# Minibinder variants against shikimate kinase

Shikimate kinase target sequence: MKKLIVLSSACGVGKSTIKEELNKKKLLENYACIDTDEVGINWWDYAGTENEAKFSDDCIAEAVRMSGEKNLLFVTCMNPYDFYGKVHIPSEIASTFFIGMTCSDDEIKRRLKARPAERMCGSDEFITGQIQYNNWFKENAGKFQFYIDNTYLTIDETVEEIARFARRI

Starting minibinder sequence: MSELHKFLAKFMSSEEIMGFLMGLIFWLKPPGEVSKDNDDDKEYIVYSLKIDVNGQKWLVRLKEDEDGDYPEMEFEPL

In silico complex, binder last:
Amino acid sequence: MKKLIVLSSACGVGKSTIKEELNKKKLLENYACIDTDEVGINWWDYAGTENEAKFSDDCIAEAVRMSGEKNLLFVTCMNPYDFYGKVHIPSEIASTFFIGMTCSDDEIKRRLKARPAERMCGSDEFITGQIQYNNWFKENAGKFQFYIDNTYLTIDETVEEIARFARRI
Amino acid sequence: MSELHKFLAKFMSSEEIMGFLMGLIFWLKPPGEVSKDNDDDKEYIVYSLKIDVNGQKWLVRLKEDEDGDYPEMEFEPL
């Protein structure tokens, strides 16, 4: 029975680092850990077209195809409204679980400013938006089957908590 | 939602662009300006904000109808 775990957070919370570490340590052997940028589907091909609303659907469908016989851990900042009413989960997924991840405002700012400056993720506008989005996760922690505040956790501690959750479901 | 996505694509991945747009949605509602618009025989609430991305200024508008079913984000270069 194929499982989907969606790990969601704002940018700057550490999603990509956690995905890479889960894969590096092979802590989730029966899971393919895939992020939105790995599916080969680009937002700019959808934005402003009649297909814009299908972007999330197409990304999930491709990630599910890429995962093959394994379960899928899908790592994304995907629009939460898409998951609560609009995203079509492929029928081969028997169960879907949501992990929300947050950190402190100061950590978001620090982590975004550490990205290469050419990515433009260190601007006040980007950081302010991510802080507001991150607060939505904090305020809605009860909507997730698992919720992680990683402010005072190491990368190793965070990935172990995710792996423990994945083994229980 | 024309030109901003092409501009951002010069610098950001799809995930980062999605995160930026999500951040604007959550930012606009608390701190943005609110106005009403009666396009297409429907009332819309329009949240708006001026931003500066790498020296290019934009007017960002988030339009919601009364049901909230079809939120649209519009960008106008300034």

All structures and binding outcomes here come from computational prediction, not from measurement.

## Variant 1

Binder helix 2 sets Phe20 against target Phe126, while its Gly23 grazes target Gly129 and Gln130. What do Phe20Met and Gly23Ala do together?

Prediction: The pair is predicted to diminish binding, so the starting design remains the current lead. No reliable bound arrangement emerges. Lost aromatic packing or crowding at position 23 could be responsible.

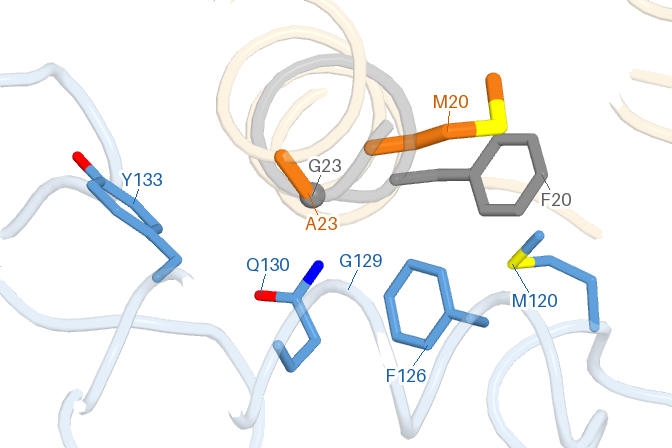
Phe20Met and Gly23Ala, with old side chains in gray, new ones in orange, and target residues including Phe126, Gly129 and Gln130 in blue. The close-ups each come from a single predicted structure, whose polar contacts are dashed; a bond that most other predictions lack is treated as absent in the text.

## Variant 2

Binder Gly23 lies beside target Gly129 and Gln130, and binder Asp52, on strand 2, brushes target Glu125. How do Gly23Ser and Asp52Arg fare?

Prediction: This variant is predicted to bind worse and is dropped. Its placement is also uncertain. Both variants enlarging Gly23 suffer, suggesting limited room, though neither isolates that mutation.

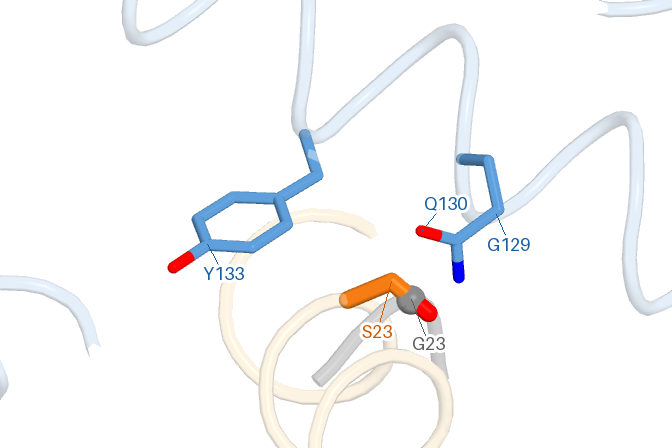
Gly23Ser beside target Gly129, Gln130 and Tyr133.

## Variant 3

Binder loop residue Ser13 hydrogen-bonds to target Asp37, and Phe26 in binder helix 2 rests against target Gln132, Tyr133 and Trp136. What follows from Ser13Ala with Phe26Tyr?

Prediction: The combination is predicted to be deleterious and is discarded. The binder cannot be placed confidently. Removing serine's hydrogen bond or burying tyrosine's hydroxyl might explain this.

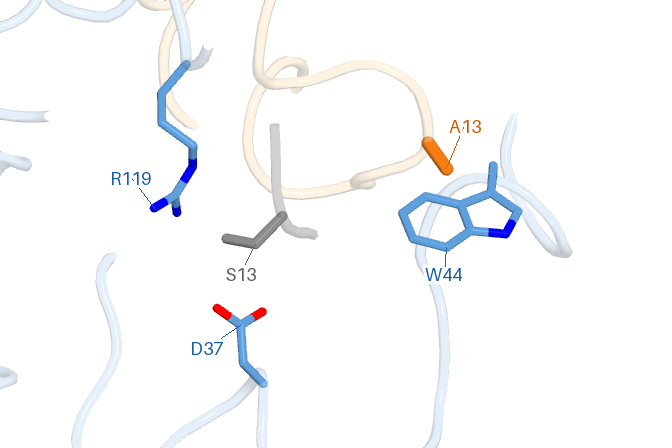
Ser13Ala, overlaid on the earlier design's pose, near target Asp37, Trp44 and Arg119.

## Variant 4

Pro30, in binder helix 2, makes no consistent target contact. Does Pro30Asn matter?

Prediction: It is predicted to boost binding greatly, and this variant becomes the current lead. Asn30 only grazes target Gln132. Elsewhere, binder Phe7 gains target Met120 and binder Ser14 gains target Trp43, while binder His5 leaves target Trp44. Proline lacks the backbone hydrogen that helices use for bonding, so removing it plausibly steadies the main contact helix.

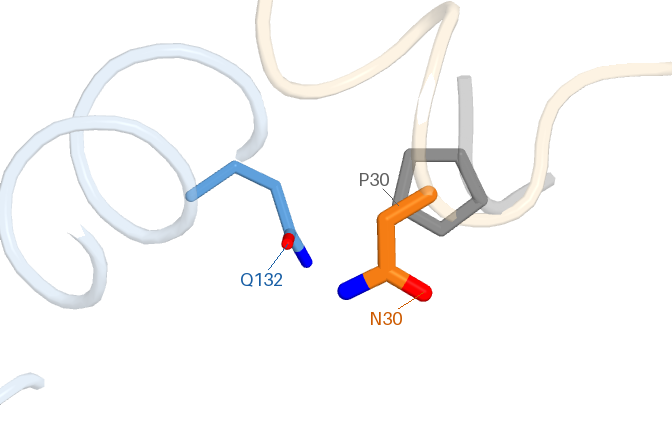
Pro30Asn beside target Gln132.

## Variant 5

Binder loop residue Asn54 leans on target Met120. What does Asn54Leu change?

Prediction: It is predicted to be neutral and is not kept. Leucine meets the same methionine, and nearby contacts are both gained and lost, apparently without net advantage.

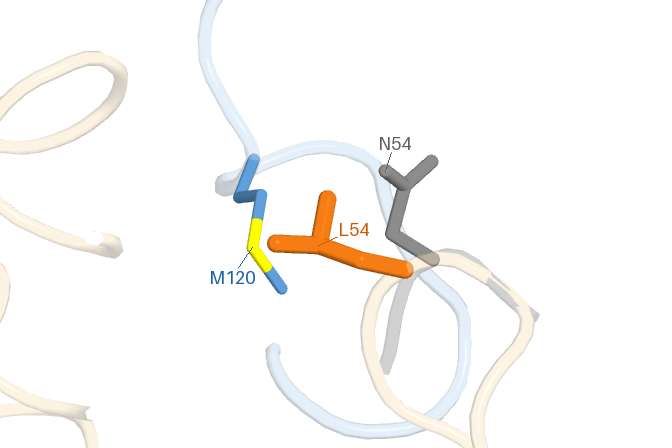
Asn54Leu beside target Met120.

## Variant 6

Leu62, on binder strand 3, lightly contacts target Phe83. How does Leu62Tyr compare?

Prediction: The variant is predicted to bind more weakly and is dropped. Tyrosine skims target Tyr84, while binder Ser14 and Ile17 lose packing against target Trp43 and Trp44, respectively. The larger ring may displace helix 2.

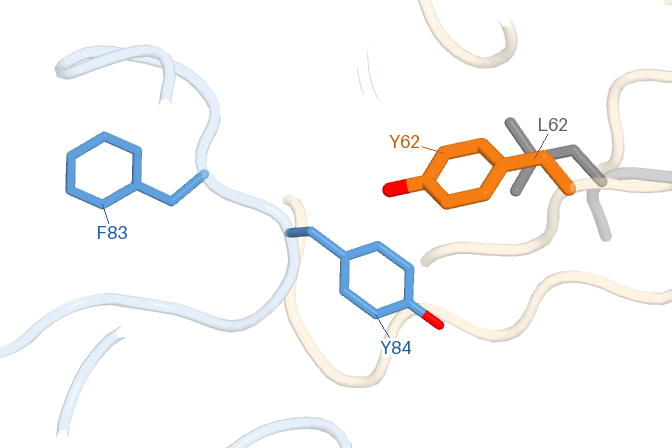
Leu62Tyr near target Phe83 and Tyr84.

## Variant 7

Leu21 in binder helix 2 touches target Trp43; binder loop residue Glu72 has no lasting target partner. What about Leu21Tyr with Glu72Pro?

Prediction: This variant is predicted to bind better and becomes the current lead. Tyr21 retains target Trp43, reaches Tyr84 and hydrogen-bonds to Glu52, while Pro72 settles against target Gly48 and Glu52. Binder Glu15 loses its salt bridge to target Lys15. Tyrosine's reach could help, as could removing a negative charge near Glu52, but their contributions cannot be separated.

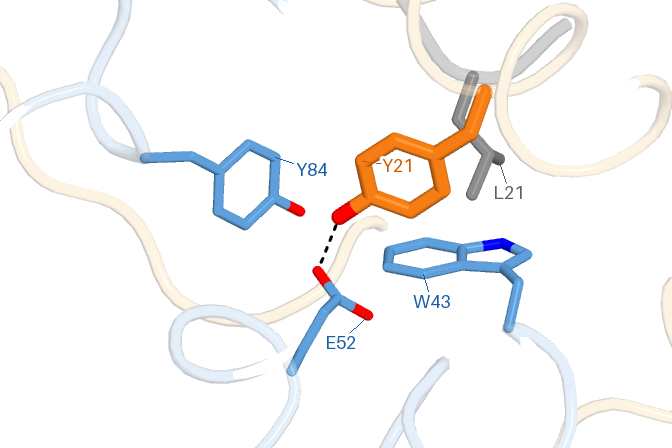
Leu21Tyr among target Trp43, Glu52 and Tyr84.

## Variant 8

In binder helix 2, Ile17 lies against target Trp43 and Trp44, and Pro31 has no stable target contact. What results from Ile17Leu and Pro31Glu?

Prediction: The pair is predicted to be beneficial and joins the current lead. Leu17 keeps both tryptophans, and Glu31 hydrogen-bonds to target Gln132. That bond or a more regular helix may be responsible; both new residues favor helices more than their predecessors.

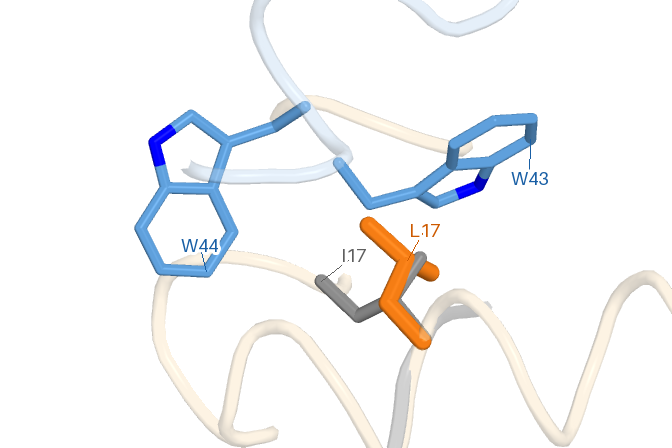
Ile17Leu beside target Trp43 and Trp44.

## Variant 9

Ala9 in binder helix 1 touches target Trp44. Ser14 in binder helix 2 contacts target Asn42 and Trp44 and hydrogen-bonds to the Trp43 backbone. How do Ala9Pro and Ser14Thr fare?

Prediction: They are predicted to diminish binding and are discarded. Pro9 instead faces target Glu118, Arg119 and Met120, and binder Phe11 loses its packing on the last two. Thr14 bonds to target Asp37 and the Ile41 backbone. Proline may distort helix 1, or threonine's extra methyl may force repacking.

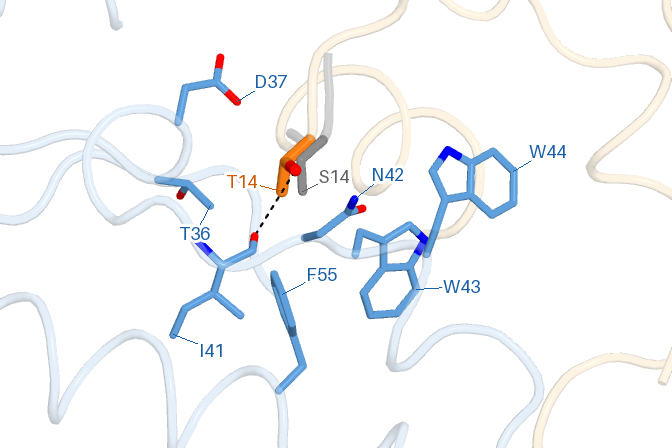
Ser14Thr near target Asp37, Ile41, Trp43 and Trp44.

## Variant 10

Met18 in binder helix 2 nestles among target Trp43, Phe55, Cys77 and Met78. What does Met18Leu do?

Prediction: Binding is predicted to stay similar, so methionine remains. Leucine misses target Met78 but keeps the others, probably filling enough of this hydrophobic pocket.

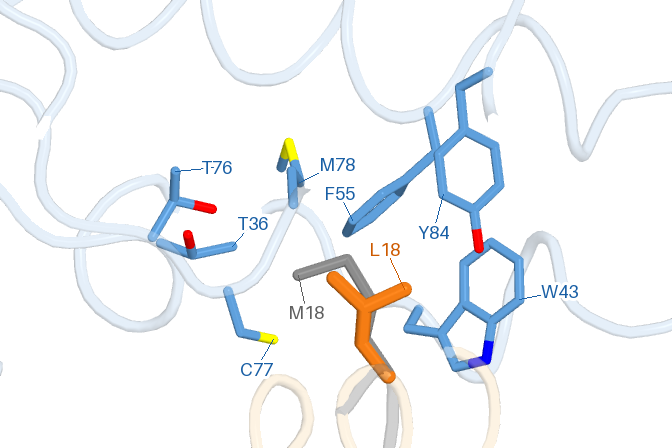
Met18Leu among target Trp43, Phe55, Cys77 and Met78.

## Variant 11

Met22 in binder helix 2 rests on target Tyr133. How does Met22Ile compare?

Prediction: The mutation is predicted to be neutral and is not adopted. Isoleucine keeps Tyr133 and adds target Cys77, suggesting that either nonpolar side chain fits.

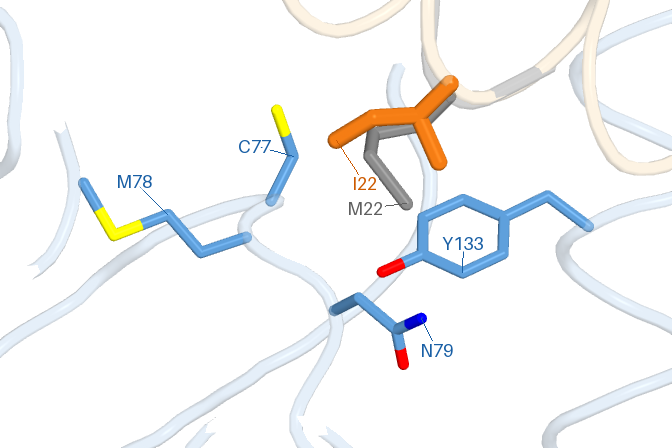
Met22Ile near target Cys77 and Tyr133.

## Variant 12

The binder's terminal Met1 touches target Ala47. Phe11, in binder helix 1, lies along target Glu118, Arg119 and Met120, its backbone bonding to Arg119. What follows from Met1Tyr and Phe11Tyr?

Prediction: The variant is predicted to bind about equally well, and the current lead stands. Tyr1 meets target Gly48. Tyr11 preserves the packing without the backbone bond, so its hydroxyl seems to add little.

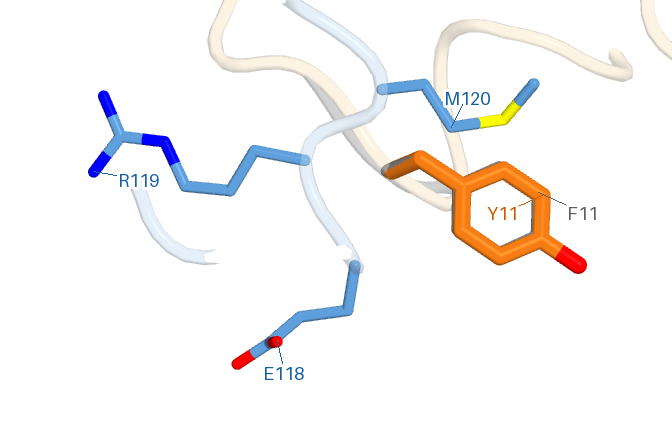
Phe11Tyr beside target Glu118, Arg119 and Met120.

## Variant 13

Binder Phe11 lines that same target loop, and binder Asp52 now hydrogen-bonds through its backbone to target Glu125. What if Phe11Tyr accompanies Asp52Asn?

Prediction: Together they are predicted to be neutral, and neither is kept. The loop packing and Glu125 bond persist, the latter presumably because it needs no particular side chain.

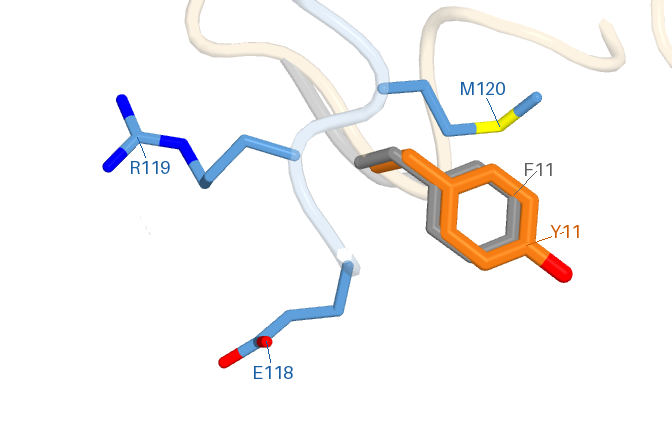
Phe11Tyr with target Glu118, Arg119 and Met120.

## Variant 14

With binder Phe11 against target Glu118, Arg119 and Met120, what does Phe11His do?

Prediction: Little change in binding is predicted, so phenylalanine stays. Histidine contacts target Arg119 and Met120 and hydrogen-bonds to the Glu118 backbone, perhaps offsetting binder Leu8's lost contact with Met120.

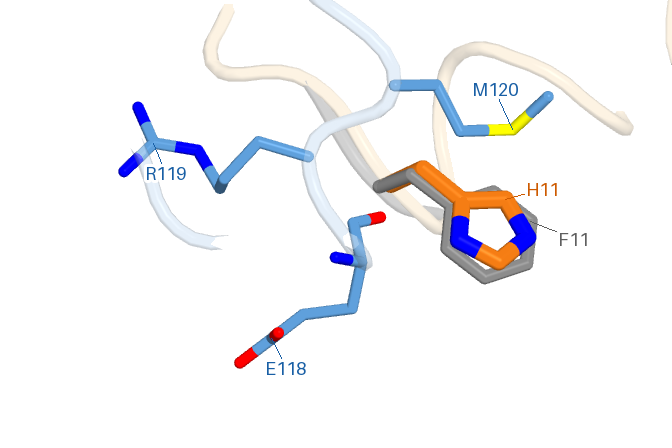
Phe11His beside target Glu118, Arg119 and Met120.

## Variant 15

Binder loop residue Met12 touches target Met120, Cys121 and Phe126, while binder Met18 fills the pocket by target Phe55. How do Met12Asp and Met18Ile fare?

Prediction: The pair is predicted to leave binding about the same and is not retained. Ile18 keeps the pocket contacts. Asp12 forms a salt bridge with target Arg119, which may compensate for its lost nonpolar packing.

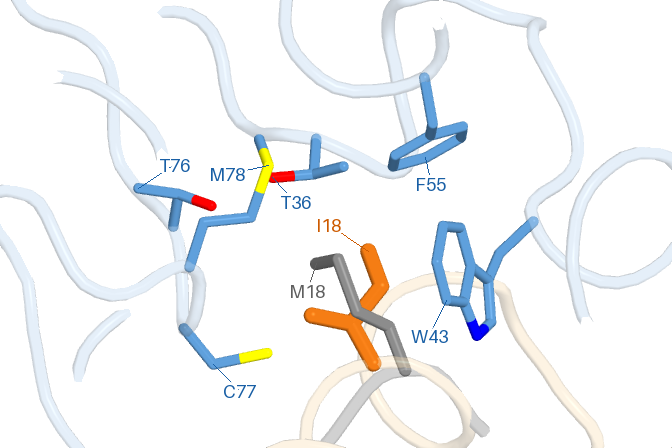
Met18Ile among target Trp43, Phe55, Cys77 and Met78.

## Variant 16

Glu15 in binder helix 2 touches target Thr36 and hydrogen-bonds with Cys77 and Asp37, close to the latter's like charge. Binder loop residue Asp69 pairs with target Lys86. What do Glu15Asp and Asp69Leu change?

Prediction: Their net effect is predicted to be neutral, and the current lead holds. Asp15 gains a salt bridge to target Lys15 and a hydrogen bond to Thr36, while Leu69 gives up Lys86. These changes may cancel.

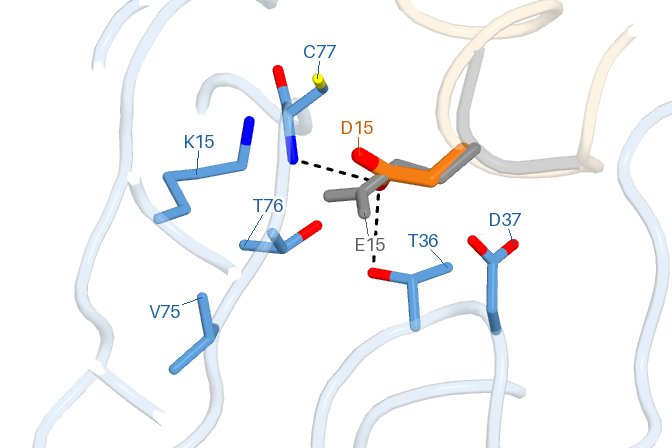
Glu15Asp near target Lys15, Thr36, Asp37 and Cys77.

## Variant 17

Binder Phe11 presents an aromatic ring to target Glu118, Arg119 and Met120. What happens with Phe11Lys?

Prediction: This variant is predicted to bind comparably and is not adopted. Lysine still lies against target Arg119 and Met120, suggesting that its long carbon chain can substitute for a ring.

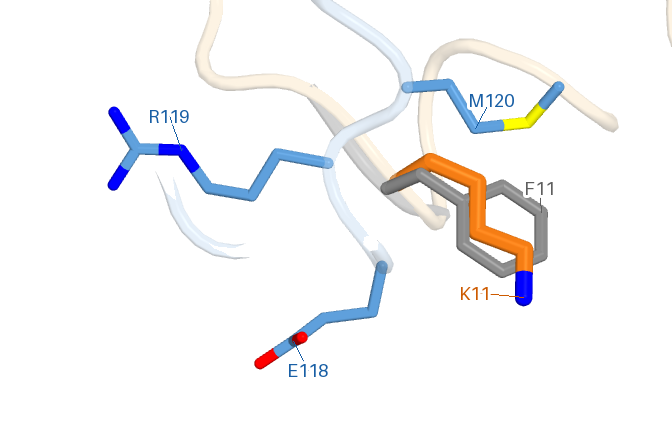
Phe11Lys beside target Glu118, Arg119 and Met120.

## Variant 18

Binder Met1 touches target Ala47, and binder Glu15 sits among target Thr36, Asp37 and Cys77. What results from Met1Gln and Glu15Met?

Prediction: They are predicted to be neutral, leaving the current lead in place. Gln1 hydrogen-bonds to the backbone of target Trp44. Met15 loses the bond to target Cys77 but spreads onto target Lys15, Asp35 and Thr76. Broader packing and reduced charge repulsion may balance that loss.

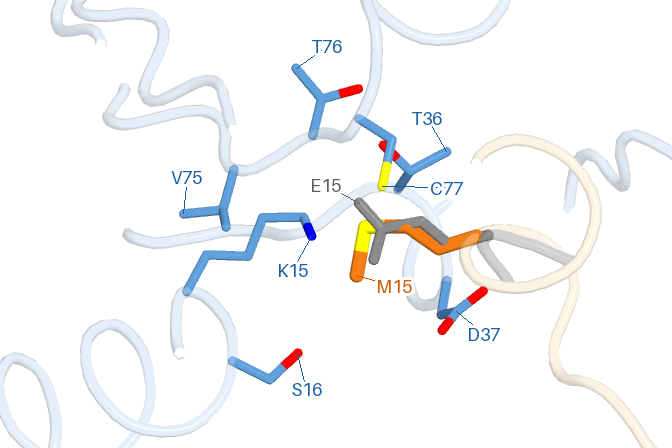
Glu15Met near target Lys15, Thr36, Asp37, Thr76 and Cys77.

## What the predictions favor

The best design carries Ile17Leu, Leu21Tyr, Pro30Asn, Pro31Glu and Glu72Pro, and is predicted to bind far more tightly than the start.

Final sequence: MSELHKFLAKFMSSEELMGFYMGLIFWLKNEGEVSKDNDDDKEYIVYSLKIDVNGQKWLVRLKEDEDGDYPPMEFEPL

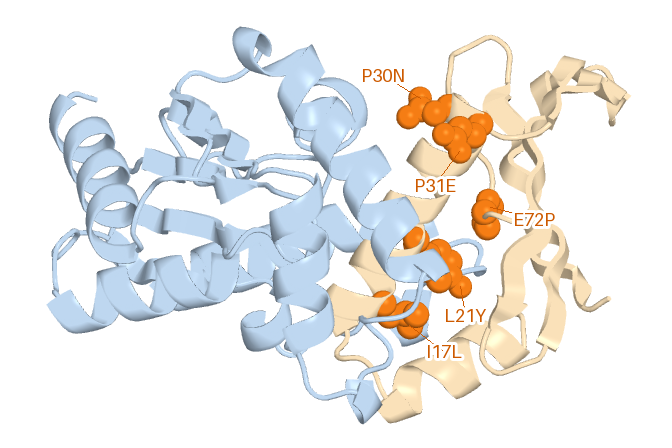
The final complex, with the target pale blue, the binder pale orange and side chains differing from the start as orange spheres.

The predictions favor an interface carried by binder helix 2, with polar residues replacing proline at 30 and 31; both hydrogen-bond to target Gln132 in the final model. Of the retained mutations, only Pro30Asn is assessed alone.

Nonpolar or aromatic side chains at binder positions 17, 18 and 21 cover the patch around target Trp43. Those at 20, 22, 26 and 27 cover the target helix from Glu125 to Trp136. Binder Ser13 and Ser14 supply hydrogen bonds, and binder Glu16, never varied, pairs with target Arg115 and Arg119. Tyr21 with Pro72 is favored, although the tyrosine's bond to target Glu52 does not persist in the final model.

Binder positions 11 and 15 tolerate varied chemistry, and 18 and 22 accept branched nonpolar residues. The predictions disfavor tyrosine at 62. On evidence from paired mutations only, they also caution against enlarging Gly23, placing proline at 9, or altering Ser13, Ser14, Phe20 or Phe26.